A tryptophan on one of the target's helices is the landmark of this site, with leucines and glutamines nearby and an aspartate-rich loop next door. The target is a thioredoxin-like fold domain-containing protein from Gammaproteobacteria, and the binder is a 124-residue nanobody. Nothing here is measured: every structure and every effect on binding is predicted.

Target sequence: MSDLIEIYSASHCPHCSAATERIRDWLADVDFELQRHNVLDDIDRAVVLGIRQTPALVINGRLVHQGPITEKHLQRLLTQQPWRD

Starting nanobody: QVQLVESVGGLVQPGDSLRLSCAASGPNFRSLIMAWFRQVPGKEREFVSHILGSRFTGYADSVEGRFTISRDSAKRTVYLQMNTLAPEDTAAYYCAAIRPLTSPYLTEEDVLSWGQGTLVTVSS

Predicted starting complex, target first:
């Protein structure tokens, strides 16, 4: 199965779609599954994950980043997986 | 299971260049971190370089600027171009496949599969 990258957004997150599109582009030749979720569709899960701001990035069920993300930051998450921003 | 086969290494002089290749077979090549490690006899194996996809690359400080990692997905092959070789680069070089997203640093504990290793000797 492919690794799963989930992007959590809120209803009023104008930059979340752009973040999703950038991540898809950066990962164009990597076979990861990418999904977008709205925090309001499952608030209990967002709380369990510790999401406090959006966009939030969850990789294989674990919150790895919240807030704006850059290509260099994503590289670190995918290859060195820093725990905190 | 991914299987990895490195090219033949070599004996070279200081300042020379050498390119290693690593052919991969098996599933999931496009979703794995491909990496090079090296080991000097009597020391622990150390990280050299990694690549994920075509653009996410990283290097150990000791080789940055001299070594370049690249890949050819159609040929399922990873390359390590080693320029400006010095005697301290003498080591057995290993190709490795690593599942991404498993630890904060690339270590040999994260490796799914190793190549057989190939010796590079830079004369002193």
């Amino acid at each position: 199965m492919s690794d799963l990258i989930e992007i959590y957004s809120a209803s009023h997150c104008p930059h979340c779609s752009a973040a999703t599109e950038r991540i898809r582009d950066w990962l164009a030749d990597v076979d990861f599954e990418l999904q977008r979720h709205n925090v309001l569709d499952d608030i209990d899960r967002a709380v369990v994950l510790g999401i406090r701001q959006t966009p939030a990035l969850v990789i294989n069920g674990r919150l790895v980043h919240q807030g704006p993300i850059t290509e260099k930051h994503l590289q670190r998450l995918l290859t060195q997986q820093p725990w905190r921003d | 299971q991914v299987q990895l086969v490195e090219s033949v290494g070599g004996l070279v002089q200081p300042g020379d260049s050498l390119r290693l290749s690593c052919a991969a077979s098996g599933p999931n090549f496009r979703s794995l971190i491909m990496a090079w490690f090296r080991q000097v006899p009597g020391k622990e194996r150390e990280f050299v370089s990694h690549i994920l996809g075509s653009r996410f690359t990283g290097y150990a400080d000791s080789v940055e600027g001299r070594f370049t990692i690249s890949r050819d997905s159609a040929k399922r092959t990873v390359y390590l171009q080693m320029n400006t070789l010095a005697p301290e680069d003498t080591a057995a070089y290993y190709c490795a496949a690593i599942r991404p997203l498993t630890s904060p640093y690339l270590t040999e504990e994260d490796v799914l599969s190793w190549g057989q290793g190939t010796l590079v000797t830079v004369s002193s």

Residues are numbered sequentially along each chain, without an antibody numbering scheme. At the start, the nanobody's CDR2 loop lies across target W26, L27, L74 and L78, with CDR1 and CDR3 contributing at the sides. Each mutant is built from, and compared with, the best design so far, called the incumbent.

## Mutant 1

Do H50Y and R55H in CDR2, with P100R in CDR3, strengthen or weaken the complex? Prediction: they strengthen it greatly.

The nanobody shifts on the target. Y50 keeps the histidine's contact with target T79 and adds a hydrogen bond to Q75. H55 stays against target W26 but gives up the salt bridge to E71. Where proline touched target F32, R100 hydrogen-bonds to the backbone of Q80 and Q81 and pairs with D85. The new polar contacts plausibly outweigh the losses, though no single mutation can take the credit. All three carry forward.

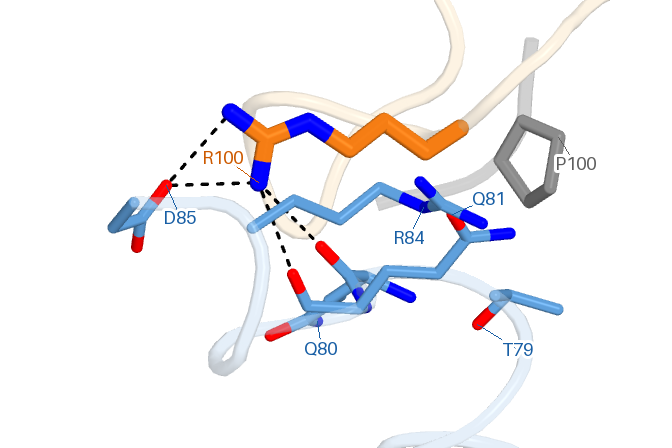
P100R near target Q80, Q81 and D85, with the old binder laid onto the new pose, the old side chain gray, the new one orange and target residues blue. Only one of the repeated predictions is pictured each time, with dashes for its possible hydrogen bonds; the text counts only contacts that most of the models share.

## Mutant 2

Can a variant with L52F, R100T and L101P out-bind the incumbent? Prediction: no, it falls far short.

No reliable pose emerges, so only the old contacts offer clues. Threonine cannot replace R100's salt bridge to target D85, proline may disrupt L101's backbone bond to T79, and phenylalanine may crowd L52's place against L78.

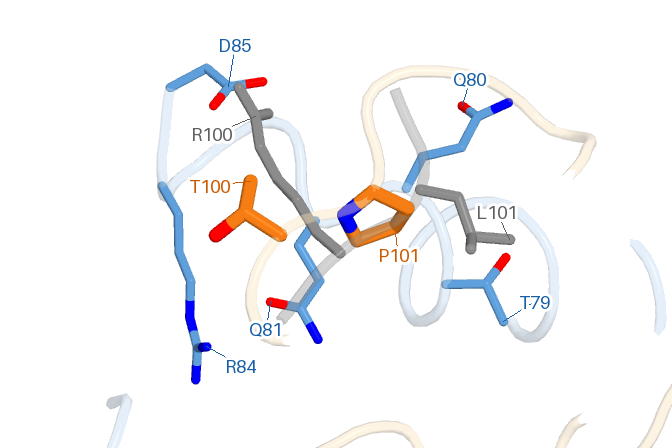
R100T and L101P beside target T79, Q80 and D85.

## Mutant 3

Weaker or stronger: the binder with G58N in CDR2? Prediction: stronger.

Both glycine and asparagine only graze target Q75. Elsewhere, binder S54 loses its hydrogen bond to target D29, and R100 comes away from target R84. The contacts do not explain the gain, but N58 joins the incumbent.

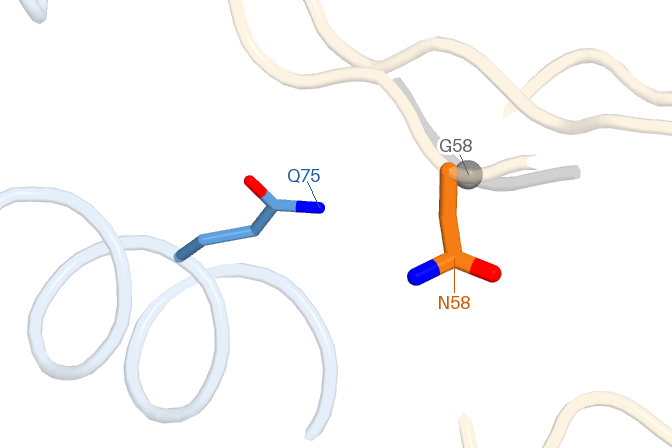
G58N next to target Q75.

## Mutant 4

True or false: Y50T, L52F and L101K would boost affinity. Prediction: false, it drops sharply.

The complex has no dependable model. Threonine is probably too short to copy Y50's bond to target Q75, while lysine puts a charge where L101 rests on T79. L52F remains a suspect too.

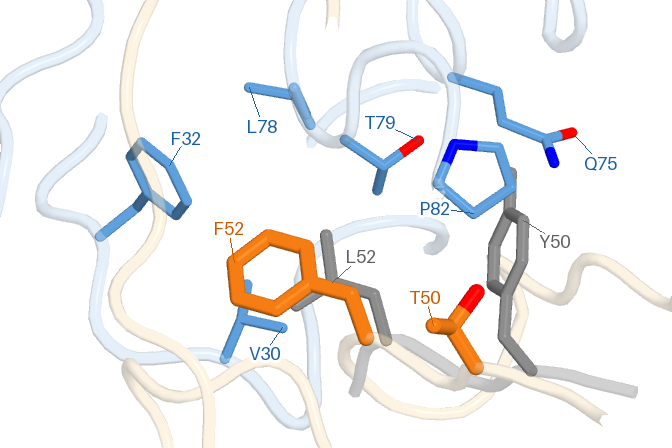
L52F and Y50T near target Q75, L78 and T79.

## Mutant 5

Good or bad for binding: S54L and T57I in CDR2? Prediction: good.

Serine rested against target D29. L54 covers both A28 and D29 and forms a backbone-to-backbone hydrogen bond with A28. I57 keeps the threonine's backbone bond to target Q75. Binder R30 gains a bond to the backbone of target V30, while R100 loses one to Q81. A closer fit against the target's loop may explain the gain, and both mutations stay.

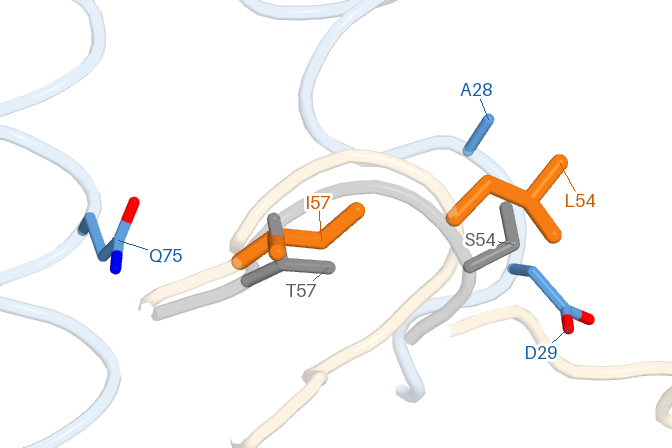
S54L and T57I with target A28, D29 and Q75.

## Mutant 6

Do Y50G and P104Y strengthen or weaken the complex? Prediction: they weaken it badly.

Glycine loses Y50's hold on target Q75 and T79, and the pose shifts. In CDR3, Y104 merely brushes target Q81, as proline did Q80. The missing Y50 side chain is the likelier cause.

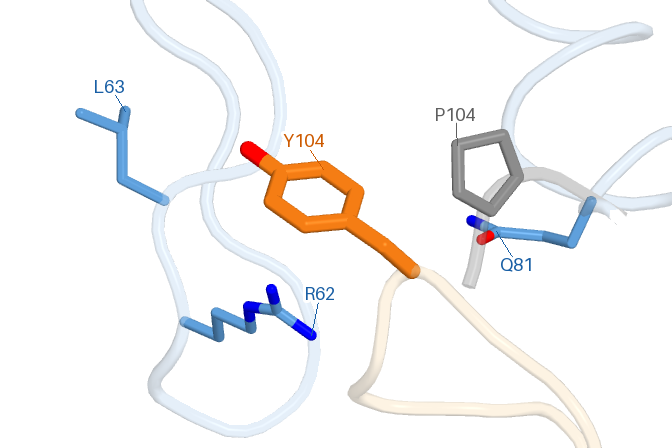
P104Y near target R62, L63 and Q81, with the old binder laid onto the new pose.

## Mutant 7

Can the F56Y, R100Y variant out-bind the incumbent? Prediction: no, it trails by a wide margin.

F56 in CDR2 nestles among target W26, L27, V30, E71, L74, Q75 and L78. Tyrosine bonds to the W26 backbone but loses L27, E71 and L74, suggesting that a hydroxyl fits poorly in this largely nonpolar patch. Y100 still lies against the target but forfeits the salt bridge to D85.

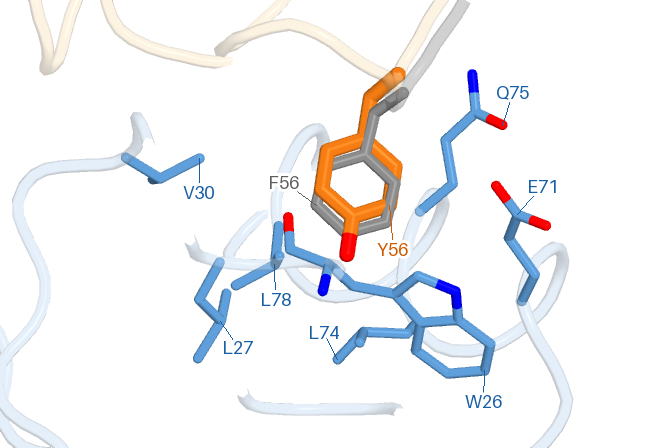
F56Y among target W26, L27, L74 and L78.

## Mutant 8

Weaker or stronger: the binder with Y50S, L54K and P104N? Prediction: weaker.

Serine makes no lasting contact where Y50 held target Q75 and T79. K54 keeps the backbone bond to target A28 but leaves D29, forming no salt bridge despite its charge. N104 adds a hydrogen bond to target Q80, apparently too little to compensate.

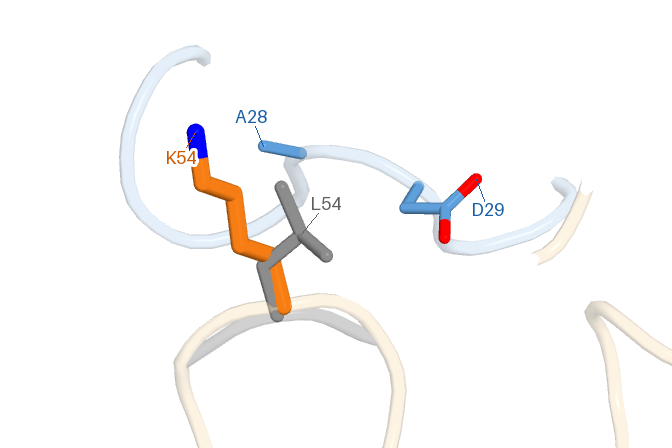
L54K beside target A28 and D29.

## Mutant 9

True or false: L101H and S103L in CDR3 would raise affinity. Prediction: false, it falls steeply.

H101 keeps the backbone bond to target T79, adds another hydrogen bond to it and touches Q80. L103, like serine, hardly meets Q80. These contacts do not account for the loss, though partly burying a polar histidine could be costly.

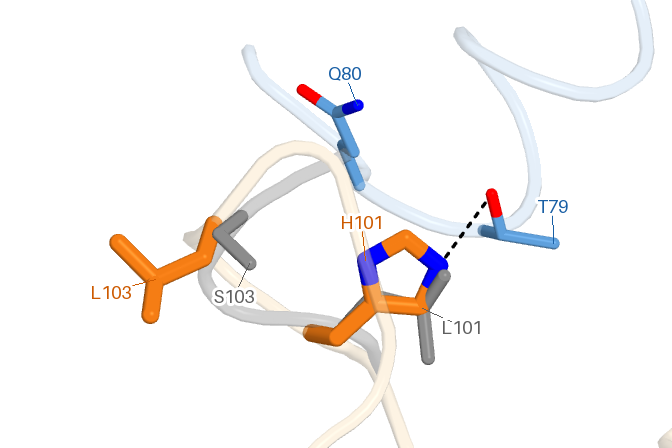
L101H and S103L by target T79 and Q80.

## Mutant 10

Good or bad for binding: Y50H, L101P and E108V? Prediction: very bad.

No trustworthy pose is found. The starting histidine at position 50 lacked the bond to target Q75, and proline at 101 has no backbone NH to offer, which may upset the pairing with T79. Binder E108 had no stable target contact to lose.

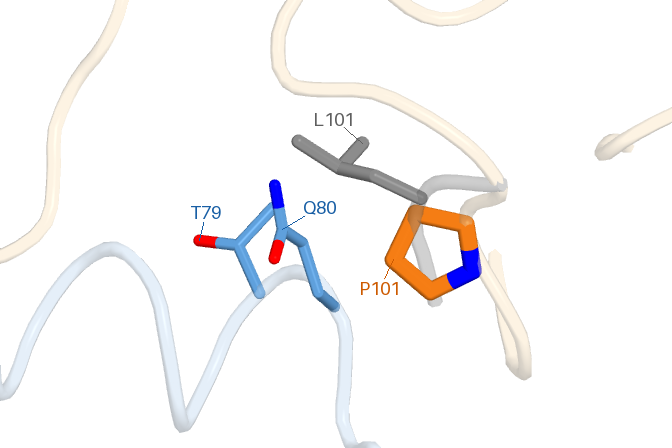
L101P against target T79 and Q80.

## Mutant 11

Do L52A, L54Q and L101Y strengthen or weaken the complex? Prediction: they weaken it severely.

Three leucines change at once, and the pose becomes uncertain. They lay against target L78, the A28–D29 loop and T79, respectively. Smaller or more polar replacements plausibly cover those surfaces less well, but the effects cannot be separated.

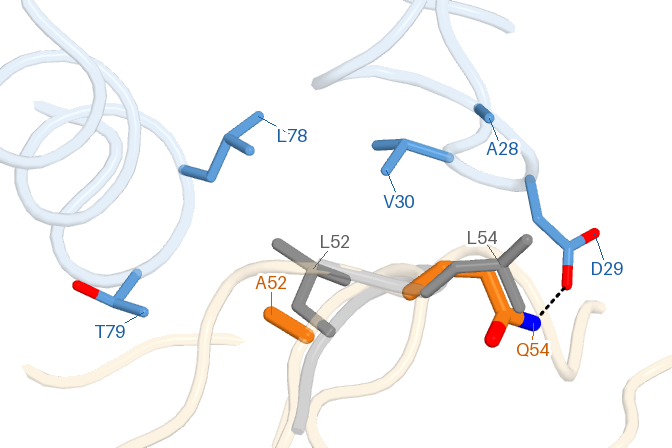
L54Q and L52A near target A28, D29 and L78.

## Mutant 12

Can the F56R variant out-bind the incumbent? Prediction: no, it is far behind.

This mutation alone leaves no convincing pose. Target E71 might seem a partner for arginine, but much of the phenylalanine's surroundings, including W26, L27, L74 and L78, is hydrophobic and probably inhospitable to a charge.

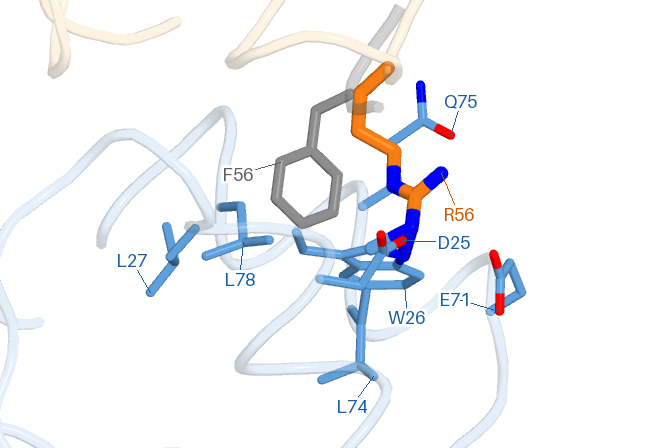
F56R among target W26, L27, E71, L74 and L78.

## Mutant 13

Weaker or stronger: the binder with F56W? Prediction: much weaker.

Tryptophan hydrogen-bonds to target D29 and the W26 backbone but loses phenylalanine's contacts with L27 and V30. Binder R30 loses its salt bridge to target D29, and L54 its backbone bond to A28. The larger ring seems to disturb its neighbors, so being aromatic is not enough here.

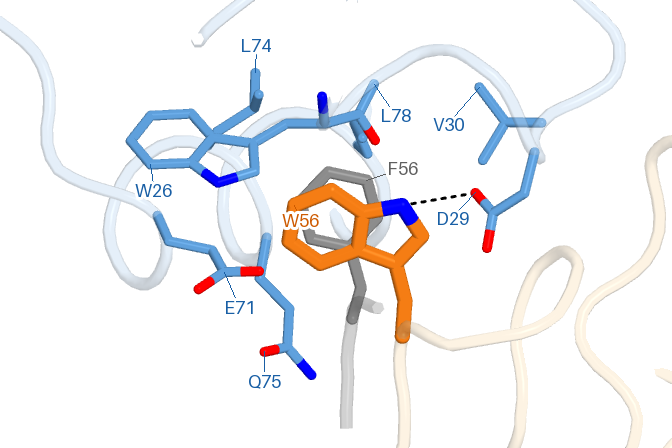
F56W with target W26, D29, V30 and L78.

## Mutant 14

True or false: L101F and S103G would improve affinity. Prediction: false, it stays about level.

F101 preserves leucine's packing and backbone bond with target T79, and G103 remains at the fringe of Q80. Position 101 appears to accept another nonpolar side chain, at least alongside G103. The incumbent is kept.

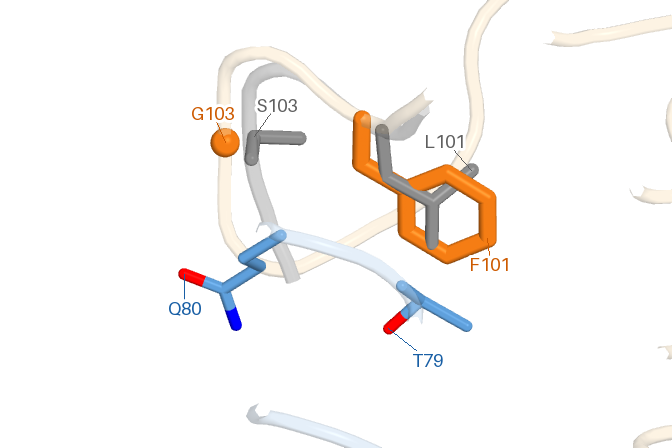
L101F and S103G beside target T79 and Q80.

## Mutant 15

Good or bad for binding: N28D in CDR1, with L52V and N58G? Prediction: decidedly bad.

The shorter V52 only skims target L78, where leucine sat snugly. G58 undoes an earlier gain, and neighboring I57 loses its backbone bond to target Q75. Binder D28 scarcely reaches target M1, where asparagine had no regular contact. The CDR2 changes are the more plausible culprits.

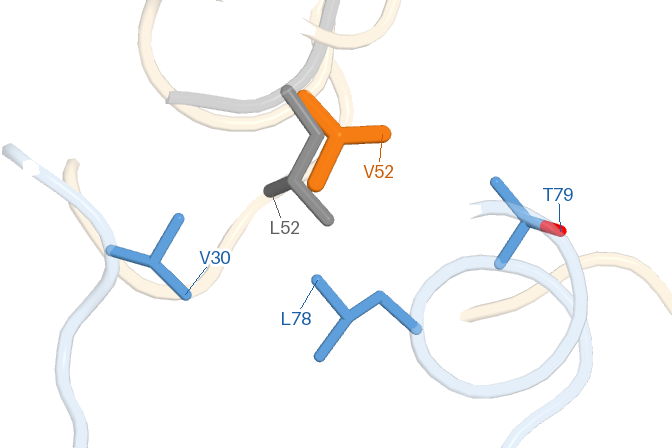
L52V near target V30, L78 and T79.

## Mutant 16

Do L54I and P104A strengthen or weaken the complex? Prediction: neither, to any real extent.

I54 still covers target A28 and D29, though without the backbone bond to A28, so that bond may be dispensable. A104 is as marginal to target Q80 as proline was. The incumbent stands.

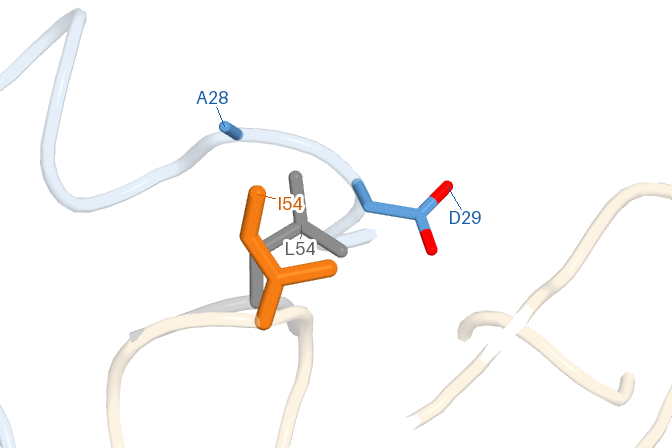
L54I against target A28 and D29.

## What the target wants

The best design is mutant 5, carrying H50Y, S54L, R55H, T57I, G58N and P100R. It is predicted to bind far better than the starting nanobody, with a confidently modelled interface.

Final sequence: QVQLVESVGGLVQPGDSLRLSCAASGPNFRSLIMAWFRQVPGKEREFVSYILGLHFINYADSVEGRFTISRDSAKRTVYLQMNTLAPEDTAAYYCAAIRRLTSPYLTEEDVLSWGQGTLVTVSS

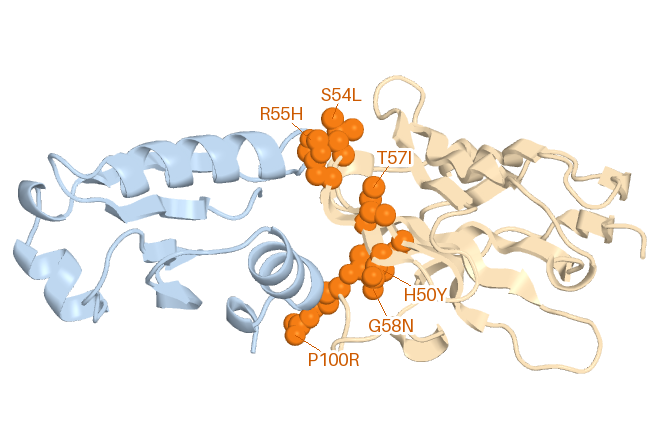
The final complex, with the target pale blue, the binder pale orange and side chains that differ from the start as orange spheres.

The predictions favor a nonpolar center. Binder F56 fills the patch around target W26, L27, L74 and L78, with L52 alongside on L78. Leucine or isoleucine suits position 54 against target A28 and D29, and leucine or phenylalanine suits position 101 against T79.

Around that center, they favor polar anchors: Y50 bonding to target Q75, R100 pairing with target D85, and R30 with target D29 and D31. Asparagine beats glycine at position 58, for reasons the contacts leave open.

They disfavor arginine or tryptophan at 56. Small residues at 50, replacements for L52 or R100, and proline or polar side chains at 101 also look risky, as does tyrosine at 56, although these appear only in combination with other mutations. Above all, the models give little reason to trade a snug nonpolar fit for an extra hydrogen bond.